# Nanobody side chains at the surface of a PTS EIIB protein

The target is a PTS EIIB type-3 domain-containing protein from Bacillota, a member of a family involved in bacterial sugar uptake.

Target sequence: MNILLVCAAGMSTSILVSKMKKSLEPDQQDWVIEAHPIGELSDYINNFDVVLLGPQVSHKLKGVEKEYGSYGKPIAVINSLHYGMGNGKKVVEFAIELVHKNNL

Starting nanobody: QVQLVESGGGLVQPGGSLRLSCAASGFNFSMSVMTWVRQAPGKGPEWIAVIFLDGDTRRTDSTKGRFTISRDNAKNTLYLQMTSLKPEDTALYYCAKLGYGGGGRRIEYRGPGTQVTVSS

Folding the sequences together gives this model.
């Protein structure tokens, strides 16, 4: 599964991406997890299965859904506690649920 | 090595009940979305029910109210409780782990199945 994290320009999500990668099971090691600025979303969204917004861009959720909803990828905001604590496992679990519940 | 092994099938009279079990190994069961599928003779596969990581479930309309999917993550076991069985429920029932392709609906691993036969 390919997971896209969307962040504000100039924000570092590298710690969360690293913690998410460290939480992956042996059968998930080929998964792609990348963070990109919200302004570049059109360049990357087709390469990913799920789009996760950082809490600092949560106010942009409706606009992102309106502009990118036709791409058929689930889009949601990461829980602020999991994001702030760097709970990579919980963020990966969230991505799994979103993919399977999409288009139900 | 991934294994899914179904049990609990057999011959049952109409109106009867069965509980199917699926023992899972070789993958992280608690982090997996699991489903039951049946295949009757001469028909294509039919998804029966799905259970998510959070315990939420979805069911096919054709079995609404009669079949309940559940899981025990401590035992790595998936269940299908079947009640009010009908002759049209006669099929091979198998459990499966969903992968992430095909919009998250593609089967990644499946078991050999257990036969359920509903006949008087």

The site is largely helical, spanning the target's C-terminal stretch from K89 to L104 and a neighbouring patch around E25. Numbering is sequential along each chain, with no antibody scheme. Every structure and binding effect here is computed, and however believable, none has been measured.

Each candidate is built from and compared with the template, the best design so far.

## M31R and R105I

What happens when arginine replaces methionine in CDR1 and isoleucine replaces arginine in CDR3?

Result: Computed binding goes up sharply, and this candidate becomes the template. M31 only rests against target E93, whereas R31 forms salt bridges with target E25 and E93, hydrogen-bonds to the S23 backbone and lies along K89. I105 trades a hydrogen bond to the target's N103 backbone for packing against H100, N103 and L104. Elsewhere, binder V50, D54 and D56 gain contacts, while Y100 loses some. A positive charge between two glutamates plausibly helps, but neither change is tested alone.

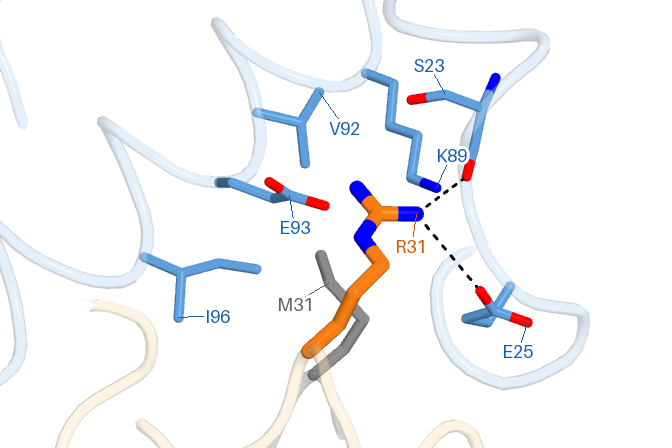
M31R near target E25 and E93, with the old side chain gray, the new one orange and target residues blue. The close-ups each come from a single predicted structure, whose polar contacts are dashed; the text counts only contacts that most of the models share.

## R31Q and D54L

How does glutamine in CDR1 fare alongside leucine in CDR2?

Result: The pair is predicted to be strongly deleterious. It removes the charges behind R31's salt bridges to target E25 and E93 and D54's to target K101. No reliable pose emerges, and either change could be responsible.

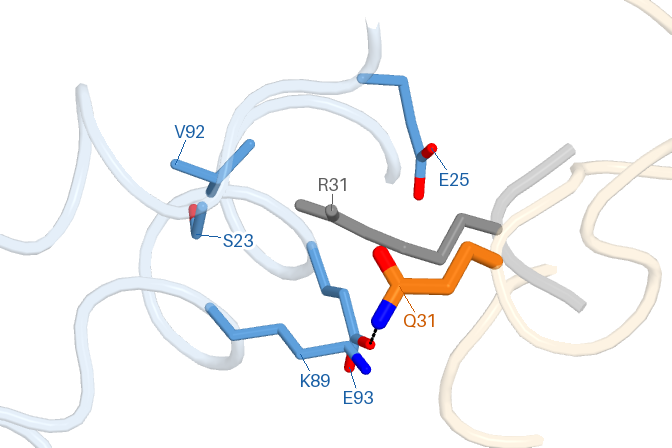
R31Q beside target S23, E25 and E93.

## V33F and D56W

What do aromatic rings do at these CDR1 and CDR2 positions?

Result: This candidate comes out far behind in the prediction. In the template, V33 sits against target H100 and D56 pairs with target K101. The candidate's placement is uncertain, so crowding and the lost charge are only possible explanations.

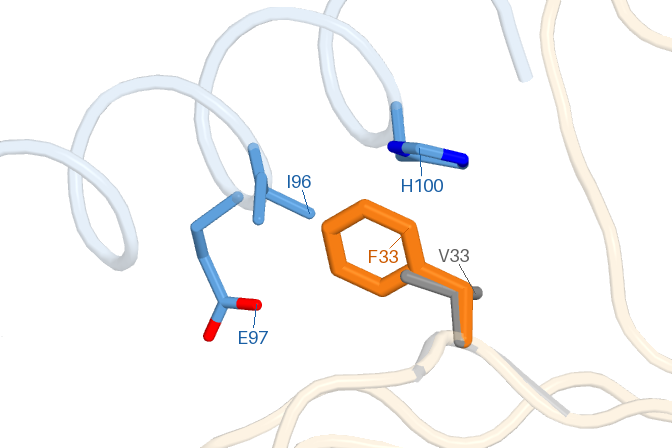
V33F laid onto the earlier pose, near target I96, E97 and H100.

## F52R

What if arginine replaces the phenylalanine in CDR2?

Result: Computed binding drops steeply. F52 nestles against target H100, K101 and L104, while the arginine version has no dependable pose. Arginine probably fits this surface less well than a nonpolar ring, and it brings positive charge near a lysine.

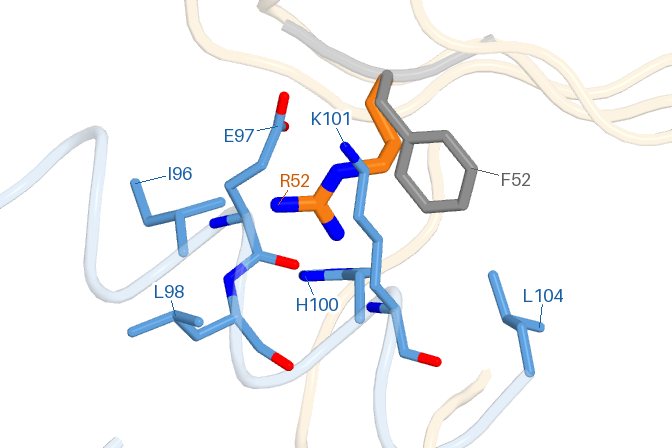
F52R overlaid on the earlier pose, with target H100, K101 and L104.

## Y100S

How does serine compare with tyrosine in CDR3?

Result: It is far inferior by the score. Binder Y100 lies against target D49, V99 and N103 in the template. Serine is presumably too short to cover that patch, though the candidate cannot be placed reliably.

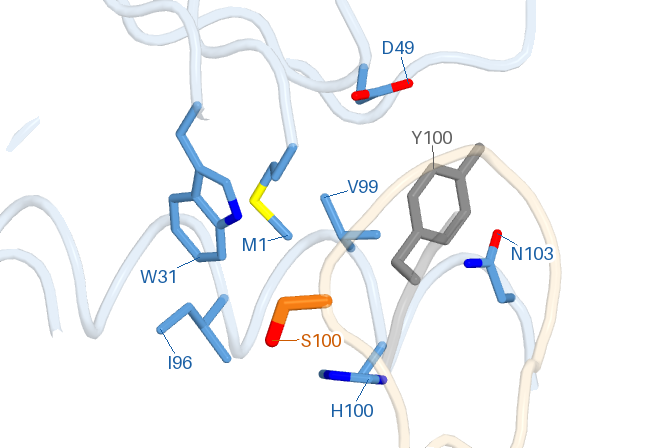
Y100S with target D49, V99 and N103 among its surroundings.

## R58E

What follows from reversing this CDR2 charge?

Result: The change is predicted to be very harmful. R58 hydrogen-bonds to the target backbone at K101 and L104 and leans on K101. Glutamate cannot donate such bonds, which may explain why no convincing pose appears.

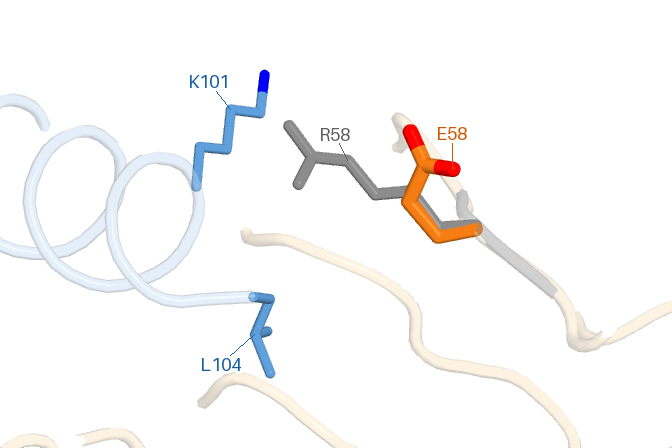
R58E set on the earlier pose, beside target K101 and L104.

## L98Q

What does a polar amide do in place of this CDR3 leucine?

Result: Computed binding goes down substantially. Binder L98 only grazes target H100 and L104, and Q98 adds a hydrogen bond to H100. However, binder V50 loses target L104, and R58 loses its hold on target K101 while settling against L104. Those losses may outweigh the new bond.

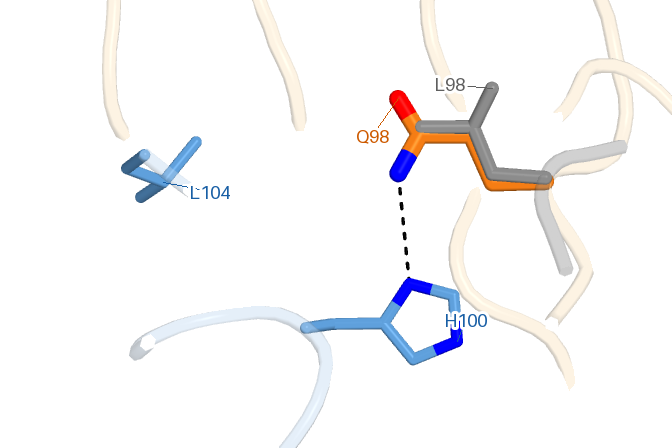
L98Q next to target H100 and L104.

## D54S

What if this CDR2 aspartate becomes serine?

Result: The change is predicted to be beneficial and enters the template. D54 forms a salt bridge with target K101 but also sits close to the negative target E97. S54 gives up the bridge, keeps the backbone hydrogen bond to E97 and adds one from its side chain. Replacing repulsion with a hydrogen bond seems worth the trade, even though binder D56 now lies near E97. Binder L98 also closes onto target L104.

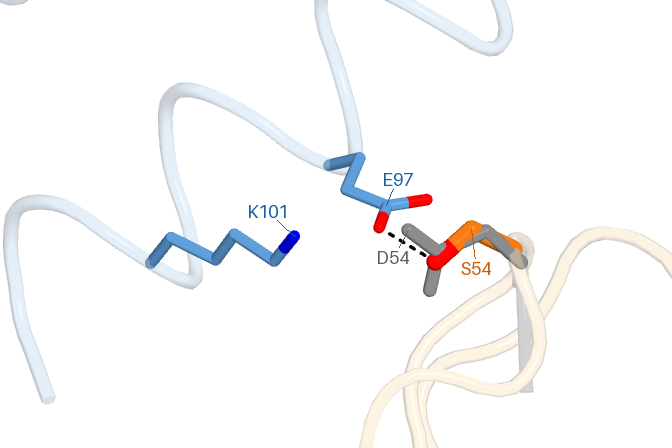
D54S beside target E97 and K101.

## L53Q

How does glutamine fare in place of leucine in CDR2?

Result: It is predicted to be neutral, and the template stays. L53 contacts target E93 and I96, whereas Q53 meets target E25 in a different pose. The tie therefore says little about whether glutamine suits the original spot.

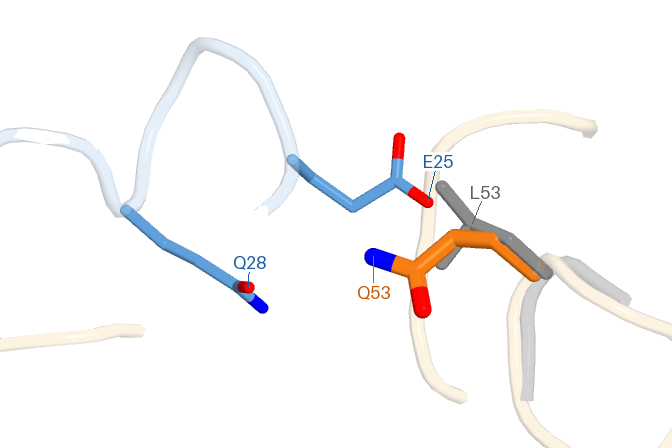
L53Q near target E25 and Q28, with the old binder laid onto the new pose.

## S54R and G99H

What comes of arginine in CDR2 together with histidine in CDR3?

Result: The prediction puts this candidate far behind. R54 replaces serine's hydrogen bonds to target E97 with a salt bridge, and H99, like the glycine before it, only brushes target H100. These contacts do not explain the loss.

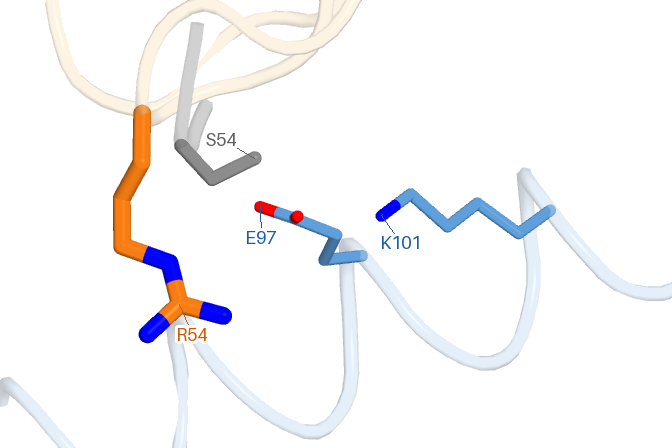
S54R with target E97 and K101.

## R58K

How does lysine compare with arginine in CDR2?

Result: The swap is predicted to be harmless, but is not carried forward. K58 keeps the hydrogen bond to the target's L104 backbone and loses the contacts with K101. A long, positive hydrogen-bond donor appears sufficient here.

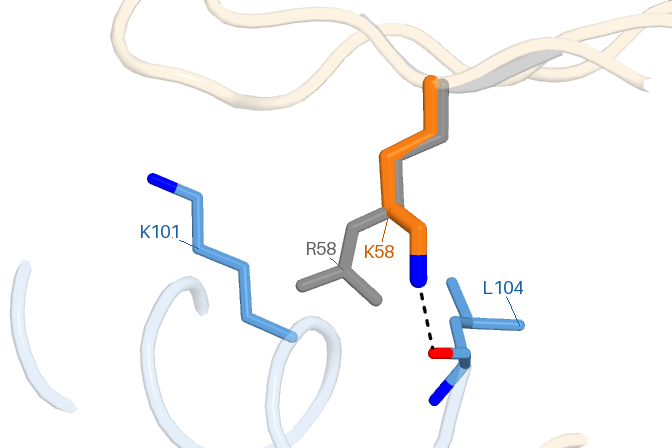
R58K near target K101 and L104.

## R58Y

And tyrosine at the same position?

Result: Computed binding falls a long way, and no trustworthy pose remains. Tyrosine can donate a hydrogen bond, but its rigid, uncharged ring probably cannot reproduce arginine's grip on the target backbone at K101 and L104.

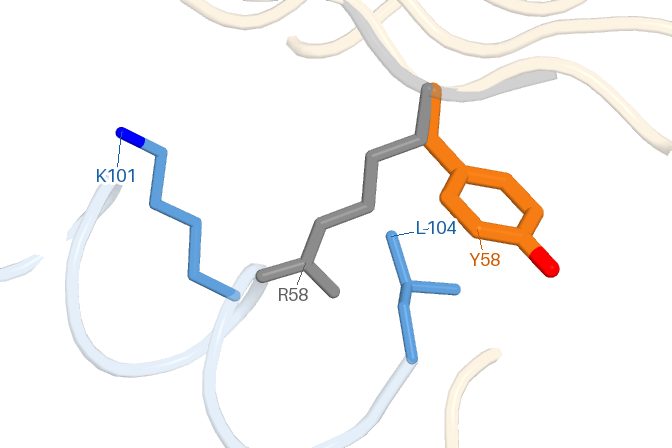
R58Y placed on the earlier pose, by target K101 and L104.

## F52M

What if methionine takes the place of the CDR2 phenylalanine?

Result: This is predicted to be strongly deleterious. M52 retains the ring's contacts with target E97, H100 and K101 but misses L104. The pose shifts, binder L98 also loses L104, and R58 loses its bond to the K101 backbone. Ring shape seems to matter beyond nonpolar character.

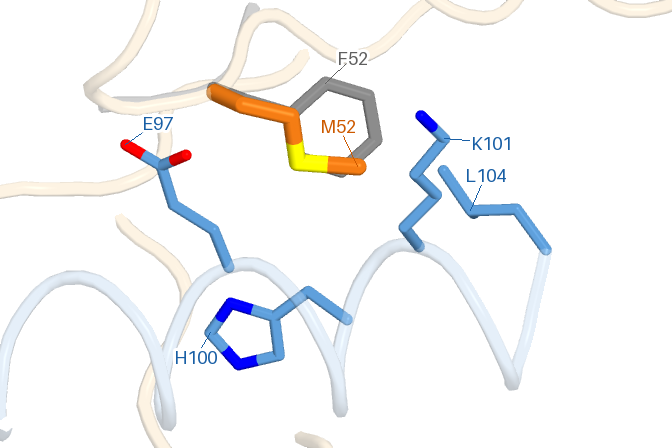
F52M among target E97, H100, K101 and L104.

## V33S

What does serine do in place of valine in CDR1?

Result: The candidate is inferior by the score. V33 rests on target H100, but S33 has no stable partner and the binder adopts another pose. Valine's small nonpolar surface may help seat the nanobody.

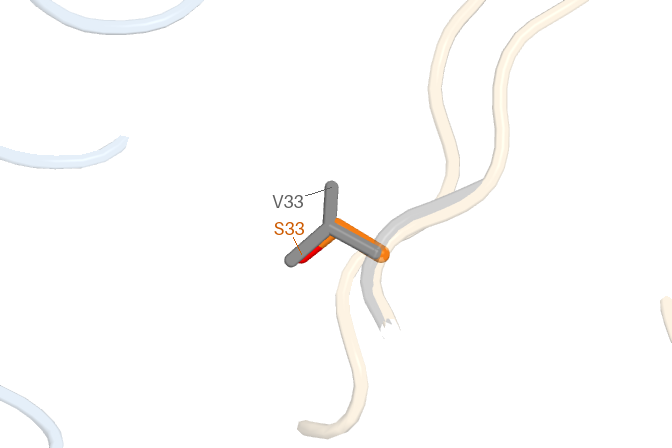
V33S, with the old binder laid onto the new pose and no target residue close enough to draw.

## R31H

How does histidine compare with arginine in CDR1?

Result: It comes out far behind in the prediction. H31 still touches target K89 and E93 and hydrogen-bonds to E93, but the salt bridges and the S23 backbone bond disappear. The pose shifts, and binder L98 leaves target L104. This single change suggests that arginine's reach and charge matter.

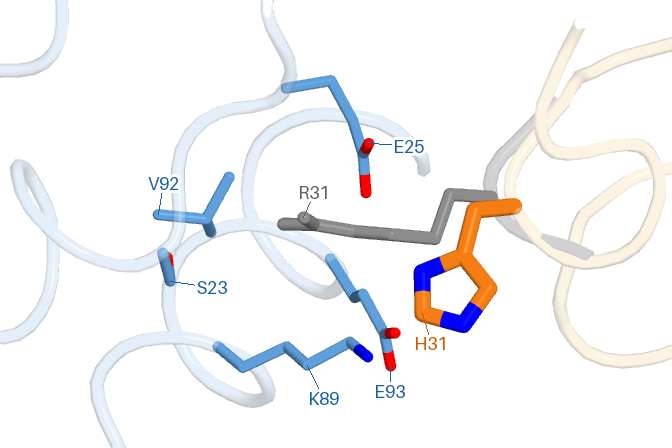
R31H near target E25, K89 and E93.

## F52N and R58E

What happens with asparagine and glutamate together in CDR2?

Result: The combination is predicted to be very harmful. It removes both the ring and the backbone-bonding arginine that meet target K101 and L104, leaving the pose unresolved. R58E alone fares similarly on an earlier template, so the share due to F52N is unknown.

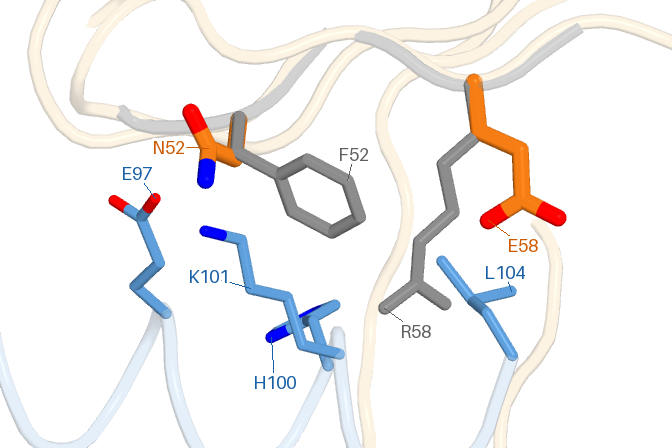
F52N and R58E on the earlier pose, with target H100, K101 and L104.

## E108V

What if valine replaces this CDR3 glutamate?

Result: Computed binding goes up, and the candidate becomes the template. E108 has no consistent target contact, whereas V108 touches target D27. Binder K97 gains a salt bridge to D27, and R31 gains a hydrogen bond to the target's K89 backbone. Removing a negative charge may let D27 approach and pair with the lysine.

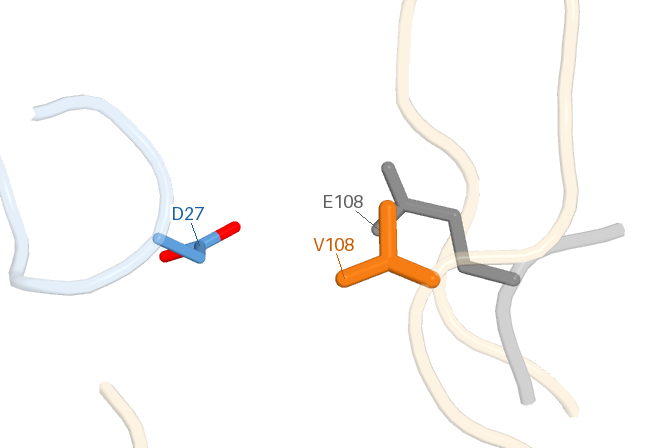
E108V beside target D27.

## R31N and V33Q

How do two amide side chains fare in CDR1?

Result: They are far inferior by the score. In a different pose, N31 merely skims target D27, and Q33 skims target Q28 and I96. R31's salt bridges and V33's contact with target H100 are gone, and both losses may contribute.

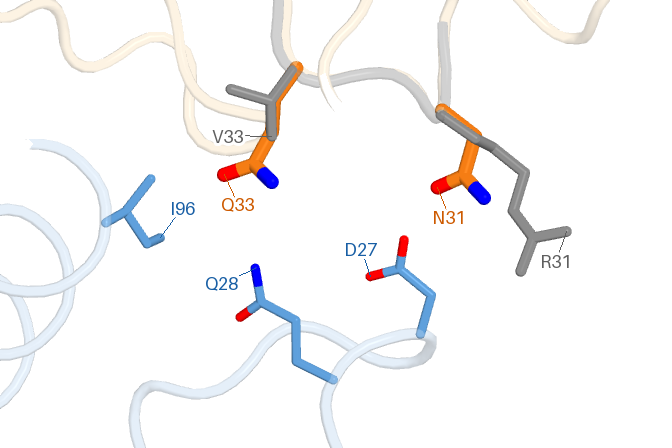
R31N and V33Q near target D27, Q28 and I96, with the old binder laid onto the new pose.

## M31R, D54S, R105I and E108V together

The best design overall is the E108V candidate, which carries these four changes. It comes out far ahead of the start in the prediction, with a confidently modelled interface.

Final sequence: QVQLVESGGGLVQPGGSLRLSCAASGFNFSRSVMTWVRQAPGKGPEWIAVIFLSGDTRRTDSTKGRFTISRDNAKNTLYLQMTSLKPEDTALYYCAKLGYGGGGIRIVYRGPGTQVTVSS

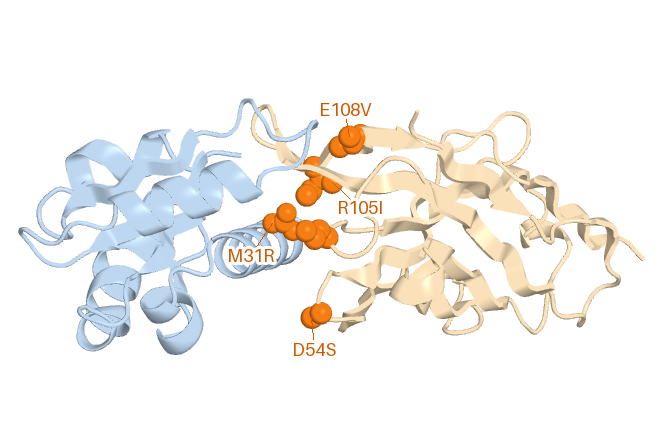
The final complex, with the target pale blue, the binder pale orange and side chains that differ from the start as orange spheres.

What does this target want from a binder?

The predictions favor arginine at binder position 31, reaching target E25 and E93, and arginine or lysine at 58, bonding to the target's C-terminal backbone. Around target H100, N103 and L104, they favor the nonpolar and aromatic surfaces of binder V33, F52, L98 and Y100, along with I105, whose own contribution is untested. Near target E97 and D27, they prefer uncharged serine at 54 and valine at 108 to acidic side chains.

They argue against removing the positive charge at 31 or 58, giving up the rings at 52 or 100, or making 33 or 98 polar. An added hydrogen bond or salt bridge does not by itself ensure better predicted binding.